# Variants of a minibinder against RelE

The target is the bacterial addiction module toxin RelE.

Target sequence: MYQIKLTAQAKKELKKIKLLHQKAIDAVFEDLKENPRLGKPLTRELTGKYSYKIGVYRLIYSINAKDKIIFILTAGHRLTIYK

Starting binder sequence: MEFQKLQEELEKMPAEGQAEKILKIAREIVRTARERGRVTLREIKKLEKLFVLAEWFKNEAKKKGKKRDAEINKKAFDEVVQFVKELEAERAAQ

A model of the two together, with the target as the first chain:
């Protein structure tokens, strides 16, 4: 079973999100622990990373299959990520 | 349930269809949990994903000036939020 680890950036972004929405993002984390490849693989400069959308939010994450770790790299409002 | 696929399908629907499908799924989760007599954290988390979708569709409609569409999805959001509160209380009491 995979573990979720957040970067300092992702932790900072999550703290700005209201509690009810943080609960929904935690629900996505639980889904990813069961199946890390639920997100869409990214390309170009983000090759090797994945994107998972939930409403207004977009998670960008990487998978370490050897150590069974999912690194949440960003967890923010998807409009800010597209910039 | 494939949440990302559900989200993509709902994005293509009018507000009435978005709200109707969200509420149908939410009511089924609640009904099933109560019939089983045991509320799981997984069920609560499924509902939490659904109310974020309803809120997002409400906000998108509001940005486009579609007040009726926004109100339809706001009602769905409010109902799912109430289900979460109810199931959290029921789970805490088990």
């Amino acid at each position: 079973m995979y573990q979720i680890k957040l970067t300092a950036q992702a932790k900072k972004e999550l703290k700005k999100i209201k509690l009810l929405h943080q609960k929904a993002i935690d629900a996505v984390f639980e889904d990813l622990k069961e199946n890390p490849r639920l997100g869409k693989p990214l390309t170009r400069e983000l090759t090797g990373k994945y994107s998972y959308k939930i409403g207004v939010y977009r998670l960008i994450y990487s998978i370490n299959a050897k150590d069974k770790i999912i690194f949440i790299l960003t967890a923010g409002h998807r409009l800010t990520i597209y910039k | 349930m494939e949440f990302q696929k559900l989200q993509e399908e709902l994005e293509k629907m009018p507000a009435e269809g978005q709200a109707e499908k969200i509420l149908k799924i939410a009511r089924e989760i609640v009904r099933t949990a109560r019939e089983r007599g045991r509320v799981t954290l997984r069920e609560i988390k499924k509902l939490e994903k659904l109310f974020v979708l309803a809120e997002w569709f409400k906000n998108e409609a509001k940005k486009k000036g579609k007040k009726r569409d926004a109100e339809i999805n706001k009602k769905a959001f409010d109902e799912v939020v109430q289900f979460v509160k109810e199931l959290e209380a029921e789970r805490a009491a088990q």

All structures and outcomes here are computed, and none is measured in an experiment.

## Variant 1

With V to T at position 52, the binder is predicted to grip the target worse. Binder V52, in helix 3, rests against target H21, A24 and I54. Threonine probably brings an unwelcome hydroxyl into this largely nonpolar patch, though the variant cannot be placed reliably on the target. The starting sequence remains the working design.

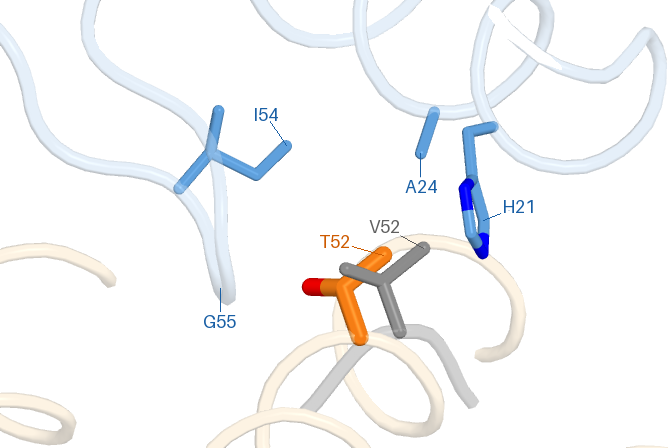
V to T at position 52 near target H21, A24, I54 and G55, with the old side chain gray, the new one orange and target residues blue. Only one of the repeated predictions is pictured each time, with dashes for its possible hydrogen bonds; a bond that most other predictions lack is treated as absent in the text.

## Variant 2

Carrying E to L at position 8 and R to E at position 42, the binder is predicted to be weaker than the working design. Binder E8 and R42 form salt bridges with target K40 and E34, respectively. Neither replacement can keep its bridge, but the new geometry is uncertain and either edit could be responsible. Both are dropped.

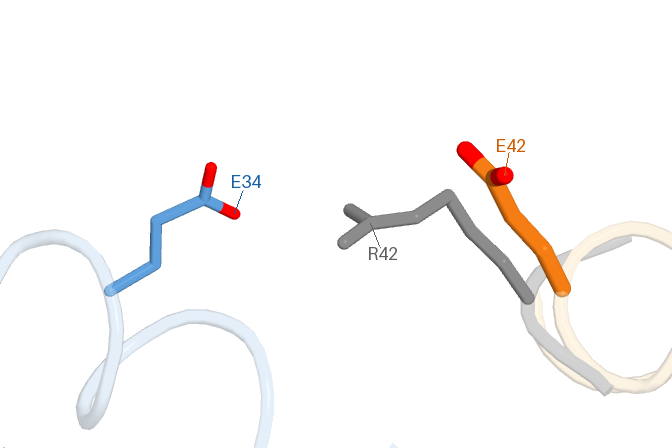
R to E at position 42, with target E34.

## Variant 3

The E to A substitution at position 48 greatly enhances predicted affinity. Binder E48 lies against target K23 and A24; alanine keeps both and adds L20. A small, uncharged side chain may let helix 3 settle closer, as binder K49, F51 and V52 also gain contacts, although R42 loses its bridge to target E34. This becomes the working design.

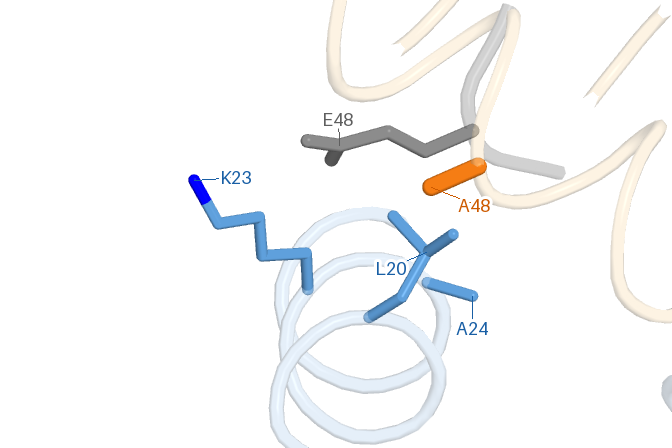
E to A at position 48, with target L20, K23 and A24.

## Variant 4

Under E to D at position 2 and F to I at position 51, computed affinity moves downward. In the binder's opening loop, the shorter aspartate loses a hydrogen bond to target Y52 and only grazes L38. Isoleucine keeps phenylalanine's contact with target L20 but not H21. Either loss could matter, and neither edit is kept.

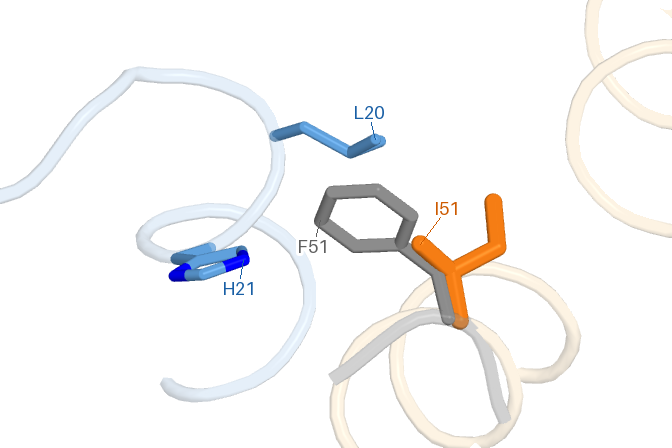
F to I at position 51, with target L20 and H21.

## Variant 5

With E to N at position 2, the modelled grip is worse. Asparagine trades glutamate's hydrogen bond to target Y52 for one to the L38 backbone, and binder Q7 loses its bond to the target K53 backbone. Other polar contacts form, so the cause is unclear. The working design stays.

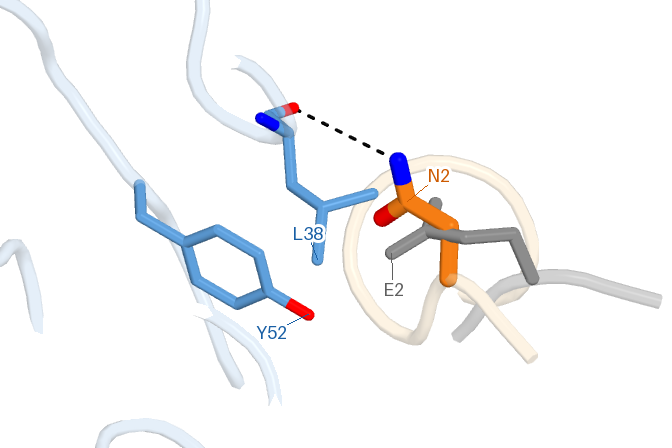
E to N at position 2, with target L38 and Y52.

## Variant 6

Carrying K to E at position 45 and K to A at position 49, the binder is predicted to be stronger than the working design. Locally this looks costly: binder E45 stays on target A27 but nears the like-charged D26, while binder A49 retains only target A24, giving up A27, I54 and a salt bridge to D31. New backbone hydrogen bonds may compensate, from binder M1 to target D31 and from binder F3 and Q4 to target Y52. Both edits are carried forward.

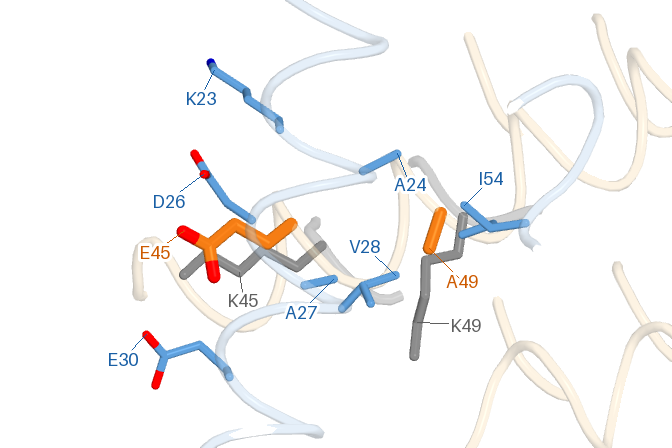
K to E at position 45 and K to A at position 49, with target residues including A24, D26, A27 and I54.

## Variant 7

Together, V to Y at position 52 and W to Y at position 56 sharply reduce predicted affinity. Binder Y52 keeps valine's partners and also reaches target G55, V56 and Y57, while binder Y56 swaps packing against target R78 for a hydrogen bond. Binder Q4, E45 and A48 lose contacts, suggesting that bulk at 52 displaces the binder. Both edits are dropped.

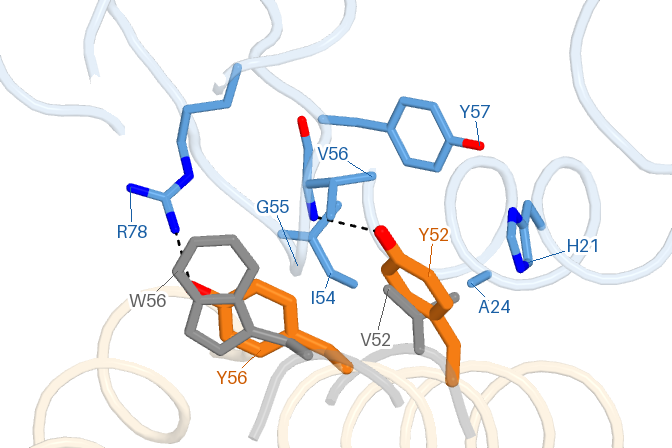
V to Y at position 52 and W to Y at position 56, with target H21, A24, I54 to Y57, and R78.

## Variant 8

Under E to N at position 2 and K to N at position 46, predicted affinity moves upward. The contacts do not explain it: binder residue 2 still touches target L38, and residue 46 still only brushes target A27. The position 2 edit scores worse alone in variant 5, so its partner or the changed background may matter. Both edits join the working design.

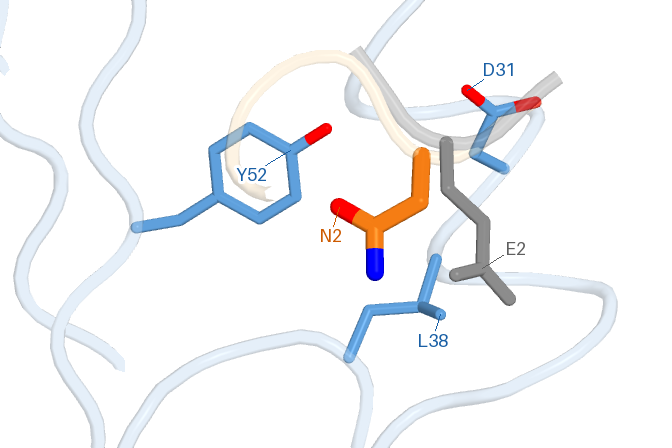
E to N at position 2, with target D31, L38 and Y52.

## Variant 9

With W to Y at position 56, the binder is expected to grip about the same. Both rings cover target G55, V56 and R78, and tyrosine adds a hydrogen bond to R78. This tolerance points to position 52 as the likelier problem in variant 7. Binder W56 stays.

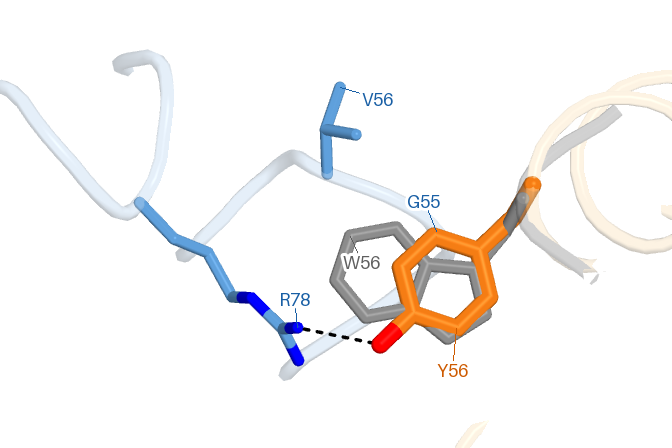
W to Y at position 56, with target G55, V56 and R78.

## Variant 10

Carrying F to Y at position 3 and A to M at position 48, the binder is predicted to be far weaker than the working design. Binder Y3 adds packing against target Y52, and M48 keeps alanine's partners. However, binder A49 loses target A24, and binder F51 and V84 lose target L20. Methionine may wedge the helices apart, though its effect is not isolated. Neither edit is kept.

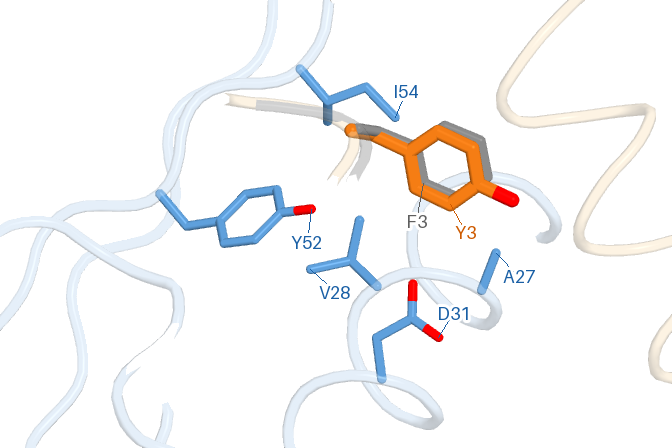
F to Y at position 3, with target A27, V28, D31, Y52 and I54.

## Variant 11

The F to A substitution at position 51 enhances computed affinity. Alanine keeps target L20 and releases H21. Binder F77, in helix 4, now meets that leucine, while binder A48 and V84 leave it. Removing the ring plausibly lets target L20 nestle more comfortably. This becomes the working design.

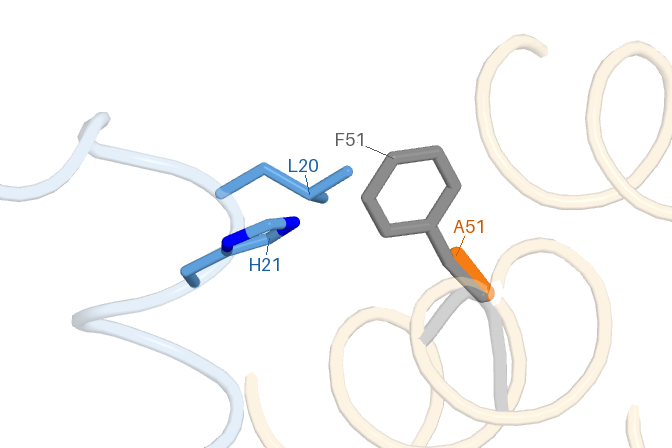
F to A at position 51, with target L20 and H21.

## Variant 12

Under Q to F at position 4, predicted affinity holds about level. The ring keeps target Y52 and K53 and adds G39 and K40, but forfeits glutamine's hydrogen bond to the K53 backbone. Gains and losses may cancel. Binder Q4 stays.

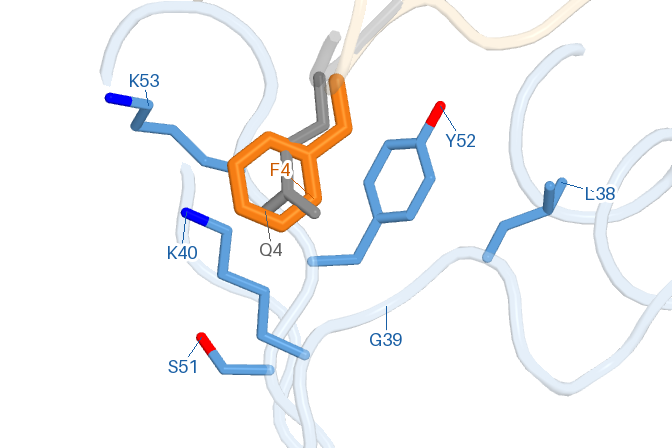
Q to F at position 4, with target L38 to K40 and S51 to K53.

## Variant 13

With E to Y at position 45 and W to F at position 56, the modelled grip is about the same. Tyrosine removes the like charge beside target D26 and adds contact with K23, while phenylalanine keeps target G55 and V56 but loses R78. The working design is unchanged.

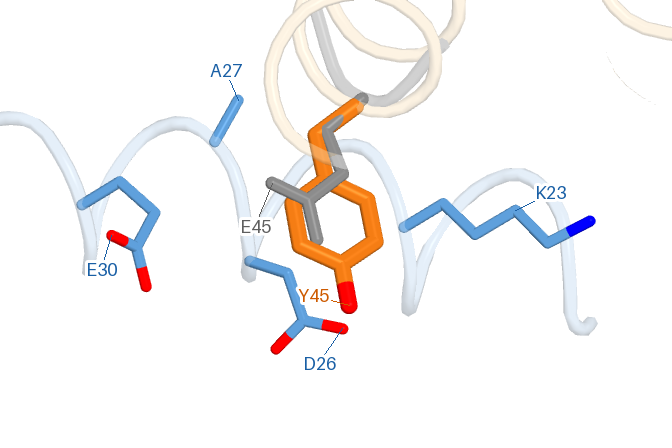
E to Y at position 45, with target K23, D26, A27 and E30.

## Variant 14

Carrying I to A at position 25 and E to F at position 45, the binder is predicted to be much like the working design. Position 25, in helix 2, has no lasting target contact either way. Binder F45 covers target K23, D26 and A27 as tyrosine does, again without evident benefit. Neither edit is kept.

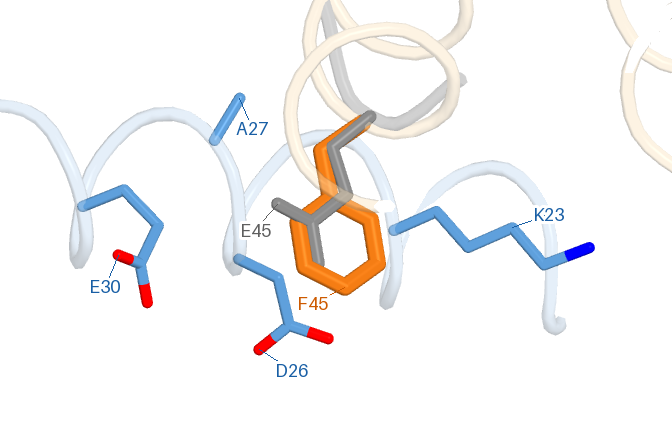
E to F at position 45, with target K23, D26, A27 and E30.

## Variant 15

The A to D substitution at position 48 greatly reduces predicted affinity. Aspartate touches target L20 and K23 but loses A24, and binder V52 loses target I54. As with the original glutamate, a carboxylate probably sheds water at too high a cost in this tight spot. Binder A48 stays.

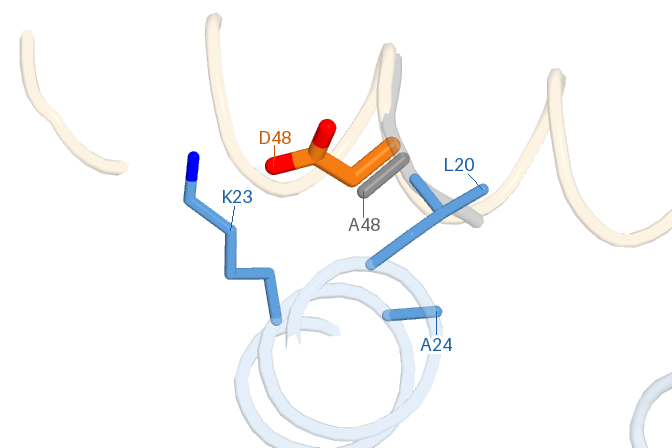
A to D at position 48, with target L20, K23 and A24.

## Variant 16

Under E to R at position 45 and W to F at position 56, computed affinity hardly moves. Arginine replaces a like-charge pairing with salt bridges to target D26 and E30, while phenylalanine again loses target R78. The effects may cancel or both be small. Neither edit is kept.

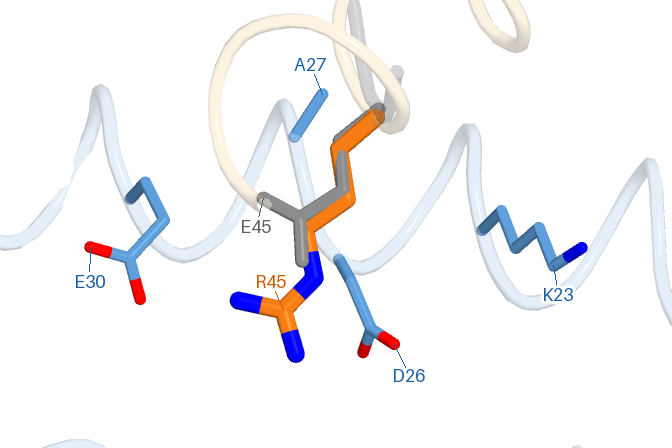
E to R at position 45, with target K23, D26, A27 and E30.

## Variant 17

With E to R at position 45 alone, the predicted grip is about the same. The bridges to target D26 and E30 form again with binder W56 intact, which argues against cancellation in variant 16. Competition from water may make these bridges worth little. Binder E45 stays.

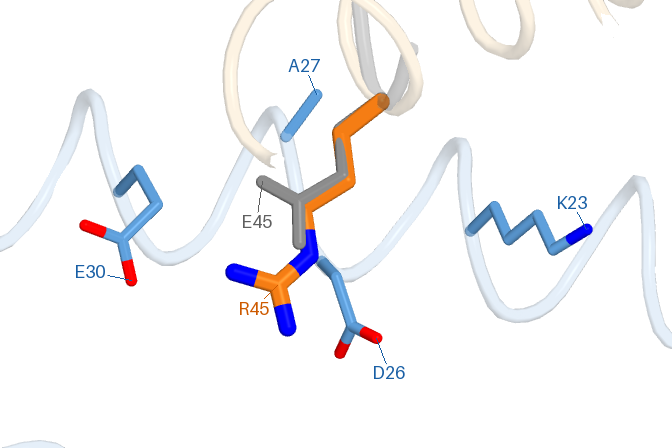
E to R at position 45, with target K23, D26, A27 and E30.

## Variant 18

Carrying N to M at position 2 and Q to I at position 4, the binder is predicted to be weaker than the working design. Binder M2 keeps target L38 and gains a backbone hydrogen bond to D31. Isoleucine loses glutamine's packing and hydrogen bond with target K53, and binder E8 loses its bridge to target K40. These losses probably outweigh the gains, and both edits are dropped.

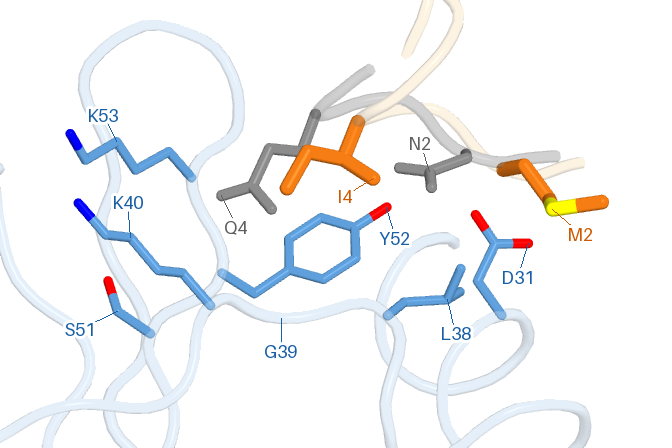
N to M at position 2 and Q to I at position 4, with target residues including D31, L38, K40, Y52 and K53.

## The final design

Variant 11 is the best overall, with far better predicted binding than the start and a confidently modelled interface. Its edited residues are N2, E45, N46, A48, A49 and A51.

Final sequence: MNFQKLQEELEKMPAEGQAEKILKIAREIVRTARERGRVTLREIENLAALAVLAEWFKNEAKKKGKKRDAEINKKAFDEVVQFVKELEAERAAQ

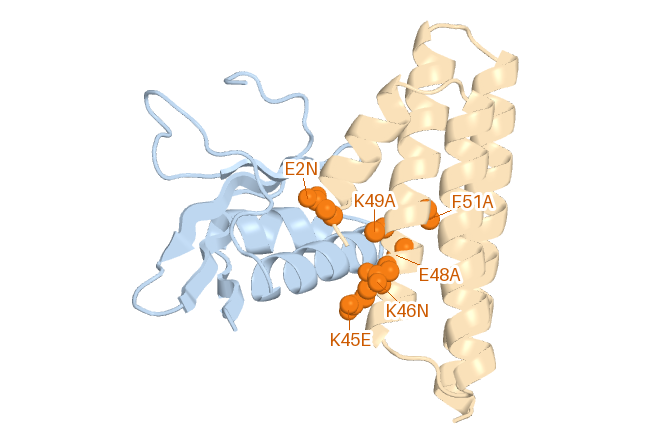
The final complex, with the target pale blue, the binder pale orange and side chains that differ from the start as orange spheres.

## What this target wants

The predictions favor small, nonpolar side chains where binder helix 3 meets target L20 to A24: alanine at 48 above all, alanine at 51 and valine at 52. Alanine at 49 is supported only as part of a pair. They disfavor acids at 48, threonine at 52 and, judging from paired edits, bulk at either.

In helix 1, they favor keeping the backbone bonds from binder F3 and Q4 to target Y52, a residue at 4 that reaches target K53, and probably glutamate at 8 facing target K40. Binder position 56 accepts tryptophan, tyrosine or phenylalanine against target G55 and V56, and position 45 tolerates acidic, basic or aromatic side chains. Close fit at the helical center appears to matter more than added contacts around it.